# Side-chain swaps in a nanobody against UPF0102 protein MRAB57_5429

The nanobody covers a patch of MRAB57_5429, a UPF0102 protein from Mycobacteriaceae, where a helix lies beside a loop near the C-terminus. The helix presents an aspartate and a histidine among nonpolar side chains, and the loop runs from a few polar residues into a valine and a proline.

Target sequence: MTTLKAMSRIQLGAMGEALAADHLRAMGLRILHRNWRCRHGELDVIACDDARRTVVFVEVKTRTGDAFGGLAYAVTERKVRRLRRLAGLWLAGQDDGWAAVRLDVIGVRLAQDRVPVITHLQGIG

Starting nanobody sequence: EVQLVESGGGLVQAGGSLRLSCAASGSLSNIFFMGWYRQAPGKQRVVVASITTSGRTFYSNSVKGRFTISRDNAKNTVYLQMNSLKPEDTAVYYCWLKDAGGDQYWGQGTQVTVSS

Modelled complex:
């Protein structure tokens, strides 16, 4: 594995997203889509809980080093409203019916010589 | 509850190799990371290597290129192949597991001693 110092922002984001997907799978969720895009923006990860028929839209934030990164930005009204709009656009294109919709944020902190740290805020909106 | 049992430690000459194994048992529905930490005398326990359920690996700089972590998901077993061992690798090696809920579990440790 390339050192964290040598990785581009795109490579770090991809690693963080892959770790977030691994975490969601470990929780028993199935990944439906990654990096879904439309003209209004993008959704990082779309997953579902089949037993509860719940679709989960997940924003992933990746940080390196010991620098403080807050997930609080993801819980602002503006950010939640944007995610909800994008979620609605994705749902409009689906044939499946879902019993519930959930918005989540996953923070991934990567640091050299440390295990990646996952912080998962479920149900932000 | 989760139980972790390490094996494979021992005494080896510098330049030699050892393979550590750790079998996890108990309530294992949510495993996310498995891995190895080590603690040298008088020092804090530090990560050596970790691996996710999908096989994504992470190594400390001190062991990169010399150690290889792998896992057998069907057996919930993680392995650490340690090559080109140095006296500074002498430590108690602990198997470690972290589930998706964030709970961590530790084995009892196995001694690795590398003589010059």
């Amino acid at each position: 594995m390339t050192t964290l110092k040598a990785m581009s922002r795109i490579q770090l984001g991809a690693m963080g997203e892959a770790l977030a997907a691994d975490h969601l799978r470990a929780m028993g969720l199935r990944i439906l889509h990654r990096n879904w895009r439309c003209r209004h923006g993008e959704l990082d990860v779309i997953a579902c809980d089949d037993a509860r028929r719940t679709v989960v839209f997940v924003e992933v934030k990746t940080r390196t080093g010991d620098a403080f990164g807050g997930l609080a930005y993801a819980v602002t009204e503006r950010k939640v409203r944007r995610l909800r709009r994008l979620a609605g656009l994705w749902l409009a294109g689906q044939d499946d019916g879902w019993a519930a919709v959930r918005l989540d944020v996953i923070g991934v902190r990567l640091a050299q010589d440390r295990v990646p740290v996952i912080t998962h805020l479920q149900g932000i909106g | 509850e989760v139980q972790l049992v390490e094996s494979g430690g021992g005494l080896v000459q510098a330049g030699g190799s050892l393979r550590l194994s750790c079998a996890a048992s108990g309530s294992l529905s949510n495993i996310f990371f498995m891995g190895w930490y080590r603690q040298a005398p008088g020092k804090q326990r530090v990560v050596v290597a970790s691996i996710t359920t999908s096989g994504r690996t992470f190594y400390s700089n001190s062991v990169k290129g010399r150690f290889t972590i792998s896992r057998d998901n069907a057996k919930n077993t993680v392995y650490l192949q340690m090559n080109s061992l140095k006296p500074e690798d002498t430590a108690v090696y602990y198997c470690w597991l972290k589930d998706a809920g964030g709970d961590q579990y530790w084995g009892q440790g196995t001694q690795v001693t590398v003589s010059s």

All structures here are predictions, and every change in binding is computed from them rather than measured. Residues are numbered sequentially along each chain, without an antibody numbering scheme.

In the starting model, the binder's CDR2 surrounds target Asp22 on the helix, with hydrogen bonds from Thr52 and Ser54 and a salt bridge from Arg56. Binder Phe32, Phe58 and Ala100 also lie against this helix. At the loop, binder Phe33, Tyr37, Val47 and Trp96 gather around target Val115, while binder Asn61 hydrogen-bonds to target Gln112 and Asp113. Each mutant is made from, and compared with, the best design so far, called the reference.

1. N30S+A100T leaves the predicted stability of the complex about the same. In CDR3, Thr100 keeps alanine's contacts with target Ala26 and Met27 and also reaches His23. In CDR1, Ser30 only grazes target Ala26, as asparagine does. Elsewhere, binder Thr52 loses its hydrogen bond to target Asp22, so a gain and a loss may cancel. The starting design remains the reference.

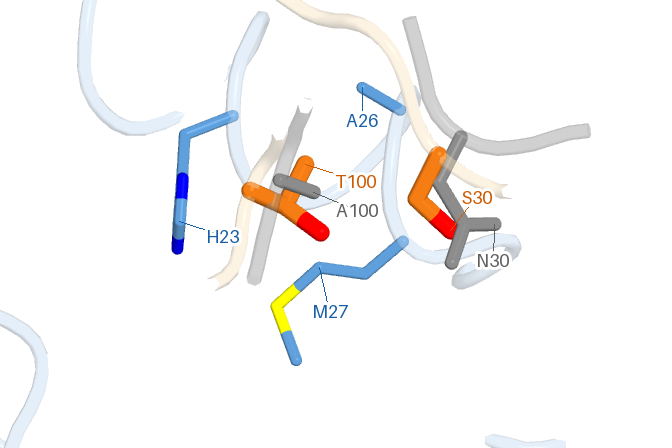
N30S+A100T beside target His23, Ala26 and Met27, with old side chains in gray, new ones in orange and target residues in blue. These views use one predicted model apiece and draw its polar contacts as dashes; the text goes by what most predictions agree on, which may be fewer bonds.

2. T52K+R56K is predicted to destabilize the complex greatly. In the reference, both CDR2 residues bond to target Asp22, and Arg56 also rests on target Leu19. The mutant has no reliable modelled placement, so its contacts are unknown. Lysines might seem good partners for an aspartate, but the result suggests that charge cannot replace the fit of a short hydroxyl side chain and a flat guanidinium group.

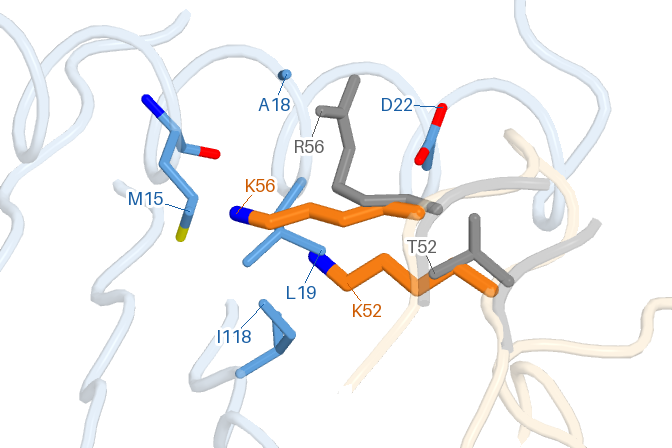
T52K+R56K laid onto the earlier design's pose, near target Met15, Ala18, Leu19, Asp22 and Ile118.

3. With S54V+T57I, the prediction is a less stable complex. Binder Val54 still lies against target Asp22 but cannot donate serine's hydrogen bond, and a nonpolar group beside a carboxylate is a plausible cost. Binder Ile57, like threonine, only brushes target Met1. Binder Ala100 also loses contact with target Met27. Neither swap is kept.

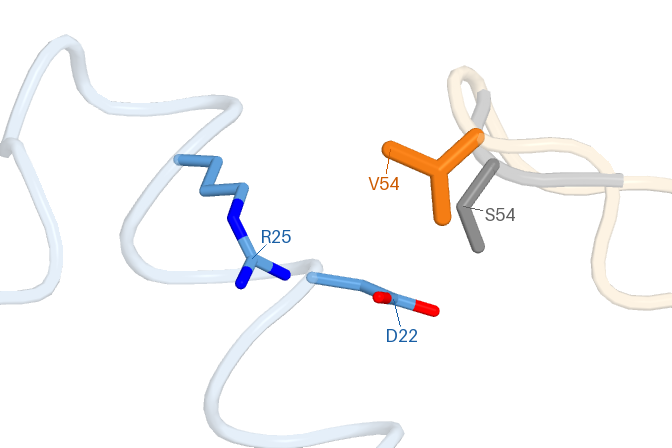
S54V with target Asp22 and Arg25.

4. The CDR1 pair N30I+I31V is predicted to destabilize the complex severely. Both original residues make only glancing contact with target Ala26, and the mutant cannot be placed with confidence. Those contacts do not explain so large a loss, although an altered CDR1 conformation is one possibility.

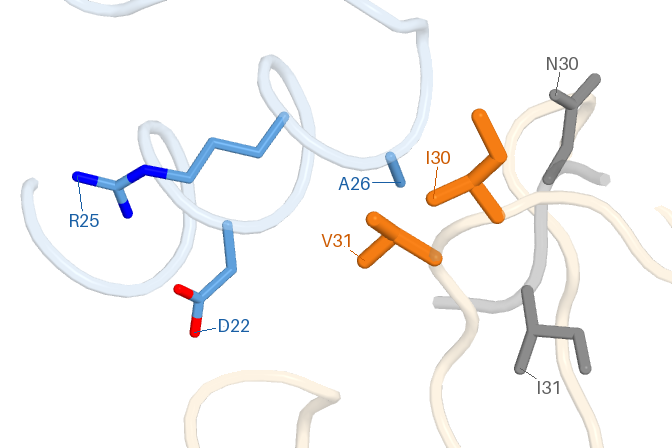
N30I+I31V near target Asp22, Arg25 and Ala26.

5. T57A+D103N is predicted to stabilize the complex, and this mutant becomes the reference. Binder Ala57 gives up threonine's faint contact with target Met1, while binder position 103 has no consistent target contact as either residue. The contacts offer no explanation. Removing a negative charge or changing loop preferences could help indirectly, but the two swaps cannot be separated.

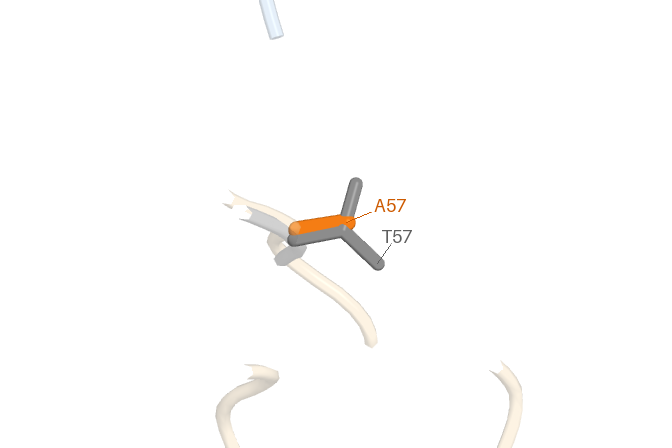
T57A, with no target residue close enough to be drawn.

6. For F33N+A57Y, a large destabilization is predicted. Binder Phe33 covers target Val115 and Pro116 in the reference, whereas binder Ala57 has no lasting contact. No dependable pose emerges for the mutant. A small polar asparagine is probably a poor cover for that nonpolar stretch of loop, though the bulky tyrosine may also contribute.

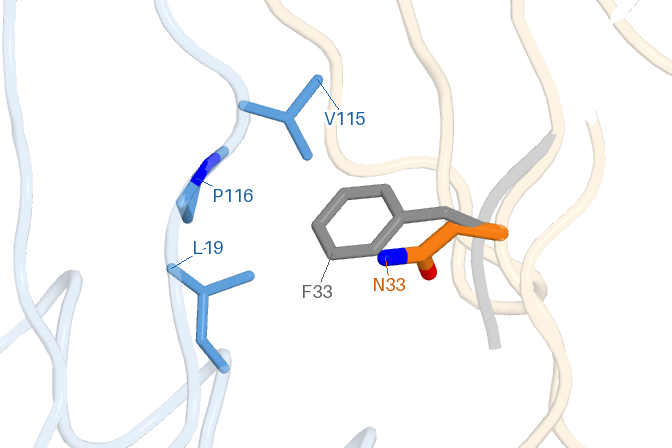
F33N laid onto the earlier design's pose, with target Leu19, Val115 and Pro116.

7. I31V+F32L is predicted to stabilize the complex, and both swaps are carried forward. Binder Phe32 contacts target Asp22, His23, Ala26 and Ile118 in the outgoing reference. Leu32 keeps the helix contacts and lets go of Ile118, so touching more residues is not necessarily better. Binder position 31 skims target Ala26 either way. Leucine may fit the helix surface more comfortably than a rigid ring, although it is not tested alone.

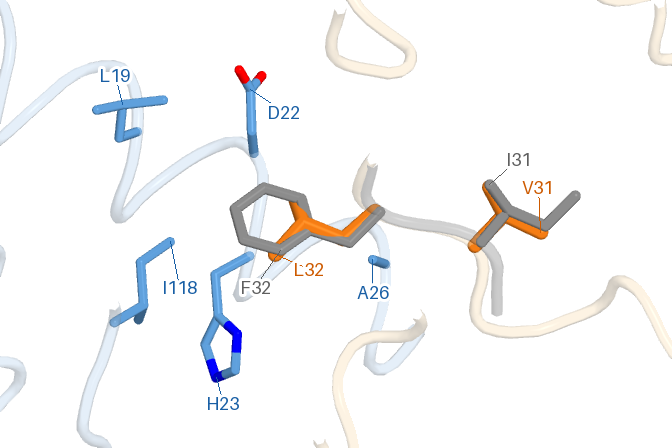
I31V+F32L among target Leu19, Asp22, His23, Ala26 and Ile118.

8. L32S+Y59K strongly destabilizes the modelled complex. Where binder Leu32 sits against target Asp22, His23 and Ala26, serine only just reaches the latter two. Binder position 59 stays at the fringe of target Gln112 and Asp113 as either tyrosine or lysine. Lost nonpolar packing on the helix is therefore the likelier cause.

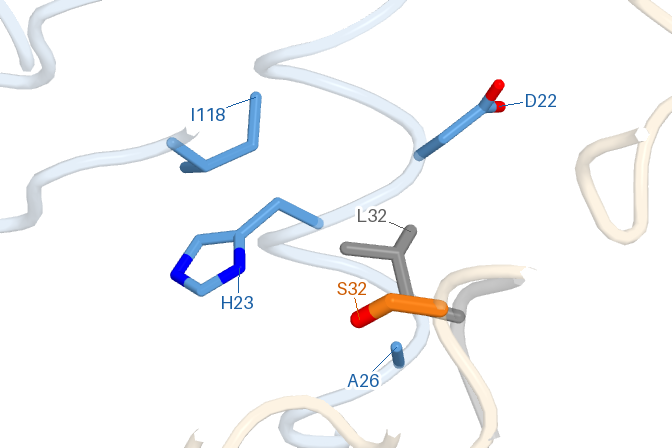
L32S facing target Asp22, His23, Ala26 and Ile118.

9. S50Y+T52R is predicted to destabilize the complex by a wide margin. In the reference, binder Ser50 lightly touches target Val115, and binder Thr52 both hydrogen-bonds to target Asp22 and rests against it. The mutant's position on the target is uncertain. Both swaps put large side chains in place of small ones, so crowding is a reasonable inference. As in mutant 2, a pair that includes a long cation at binder position 52 fares badly despite the nearby acid.

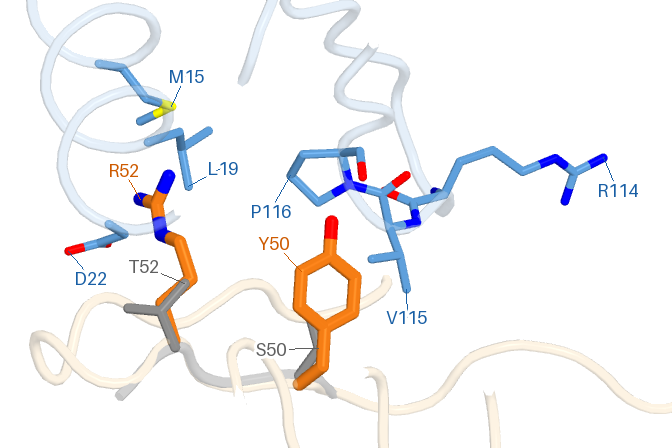
S50Y+T52R laid onto the earlier design's pose, with target Met15, Leu19, Asp22, Arg114, Val115 and Pro116.

10. The prediction for F33L+R56F is a much less stable complex. Binder Leu33 loses phenylalanine's hold on target Val115 and scarcely meets Pro116. Binder Arg56, which in this reference lies along target Ala18 and Leu19, gives way to a ring that contacts Met15 instead. Packing also disappears between binder Leu32 and target Ala26, and between binder Thr52 and target Asp22. Binder Ser60 gains contact with target Asp113, apparently too little to offset losses on both helix and loop.

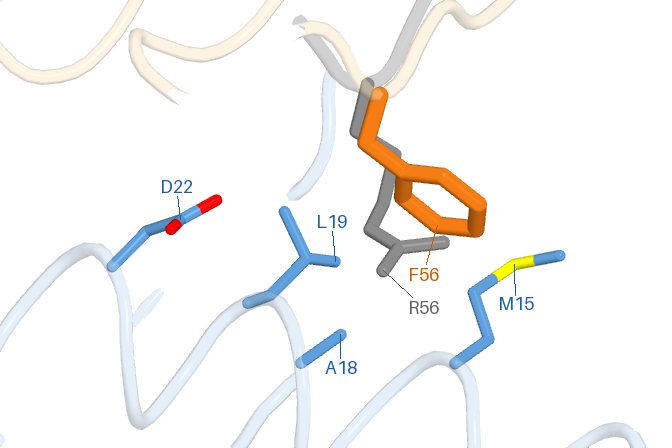
R56F beside target Met15, Ala18, Leu19 and Asp22.

11. V31I+S54G is predicted to be roughly neutral, so the reference stands. Binder position 31 remains in marginal contact with target Ala26, while binder Gly54 loses serine's hydrogen bond to target Asp22. That bond thus appears dispensable, which changes the reading of mutant 3: the penalty there may come from valine's bulk beside the carboxylate, or from the accompanying T57I.

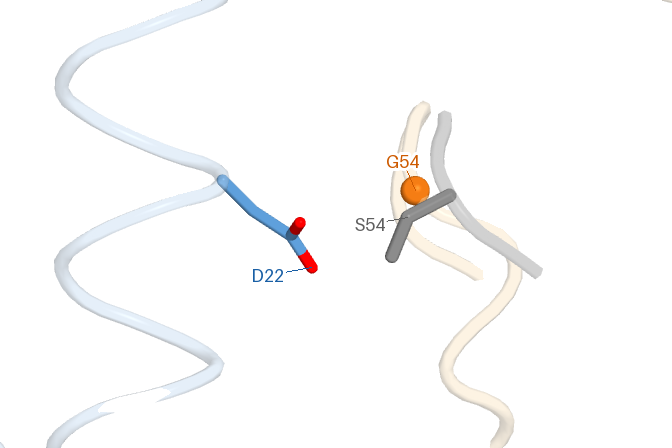
S54G next to target Asp22.

12. N30S+L32G is predicted to destabilize the complex sharply. Binder Ser30 keeps the slight contact with target Ala26, but Gly32 retains none of leucine's packing on target Asp22, His23 and Ala26. Because N30S also occurs in the neutral mutant 1, suspicion falls on the glycine, which removes a side chain and may loosen CDR1.

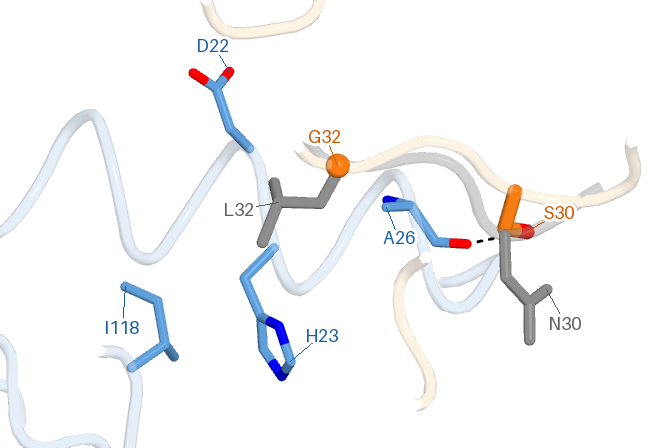
N30S+L32G with target Asp22, His23, Ala26 and Ile118.

13. N30T+L32V brings a large predicted destabilization. The reference has binder Leu32 seated on the helix and Asn30 grazing target Ala26, but the mutant yields no trustworthy pose for comparison. Valine is nonpolar, yet shorter than leucine and branched closer to the backbone, so it may not fill the same space. Threonine may matter too, since mutant 4 also places a β-branched residue at binder position 30 and fares as poorly.

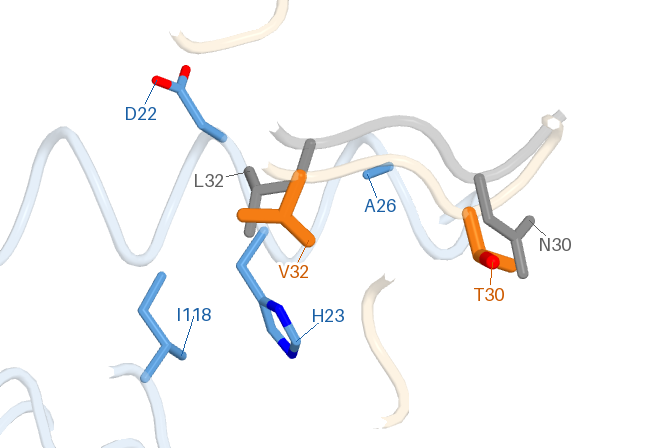
N30T+L32V near target Asp22, His23, Ala26 and Ile118.

14. L32F+R56T is predicted to destabilize the complex heavily. Binder Phe32 keeps target Asp22 and His23 while trading Ala26 for Ile118. Binder Thr56 loses arginine's contacts with target Ala18 and Leu19 and hardly reaches Asp22, and binder Thr52 no longer packs against that aspartate. Earlier references accommodate Phe32, so shortening Arg56 probably accounts for much of the loss.

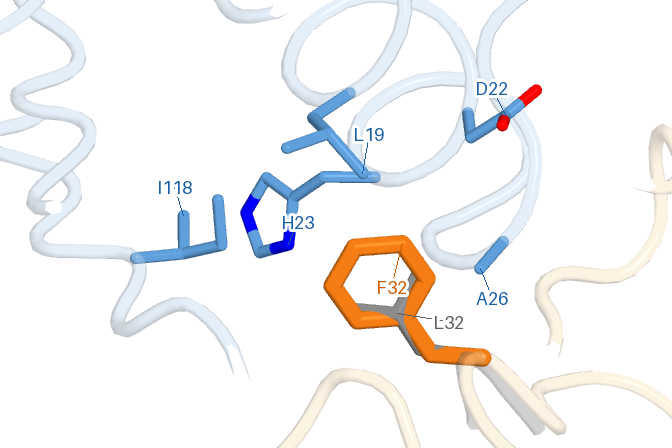
L32F among target Leu19, Asp22, His23, Ala26 and Ile118.

15. The CDR3 pair D99N+G101Y is predicted to stabilize the complex, and both swaps are kept. Binder Gly101 has no persistent target contact, whereas Tyr101 lies against target Met27, a favorable kind of pairing between an aromatic ring and methionine. Binder Asn30 also gains a hydrogen bond to the backbone of target Ala26. These additions plausibly explain the gain. Binder position 99 makes no steady contact before or after, though removing its charge may contribute.

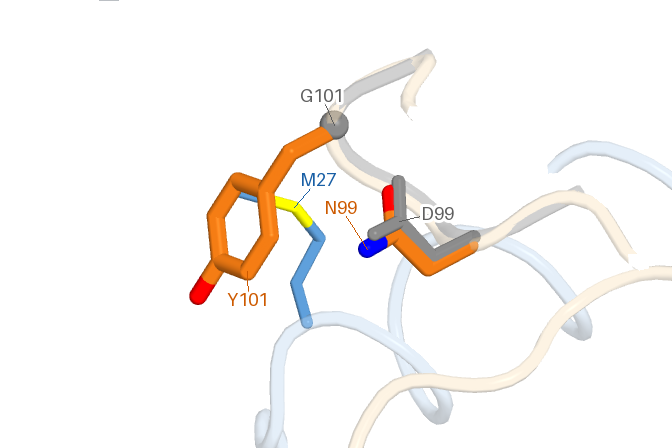
D99N+G101Y with target Met27.

Mutant 15 is the best design overall, carrying I31V+F32L+T57A+D99N+G101Y+D103N relative to the start. It is predicted to form a far more stable complex than the starting nanobody, and its interface is modelled with confidence.

Final nanobody sequence: EVQLVESGGGLVQAGGSLRLSCAASGSLSNVLFMGWYRQAPGKQRVVVASITTSGRAFYSNSVKGRFTISRDNAKNTVYLQMNSLKPEDTAVYYCWLKNAYGNQYWGQGTQVTVSS

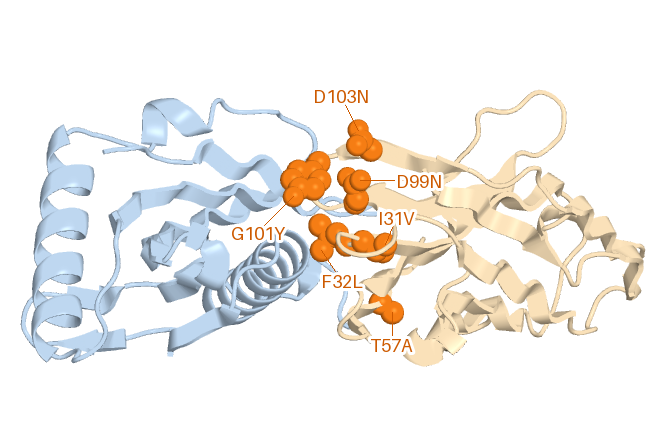
The whole final complex, with the target in pale blue, the binder in pale orange and side chains that differ from the start as orange spheres.

Against this target, the predictions favor a binder that covers both the helix and the loop. On the helix, they favor a sizeable nonpolar side chain at binder position 32, preferably leucine, with a compact Thr52 hydrogen-bonding to target Asp22 and a long Arg56 lying on target Leu19. Binder Tyr101 extends the packing at target Met27, and binder Asn30 bonds to the neighboring backbone. On the loop, they favor an aromatic Phe33 in the binder over target Val115 and Pro116. Binder Tyr37, Val47, Phe58, Asn61 and Trp96 also carry the interface, but are never varied.

The predictions disfavor small side chains at binder position 32, long cations or added bulk at 50 and 52, and the tested replacements of Phe33 and Arg56. β-branched residues at binder positions 30 and 54 are also suspect, although 54 appears to tolerate glycine. Because the swaps come in pairs, each of these single-position preferences remains an inference.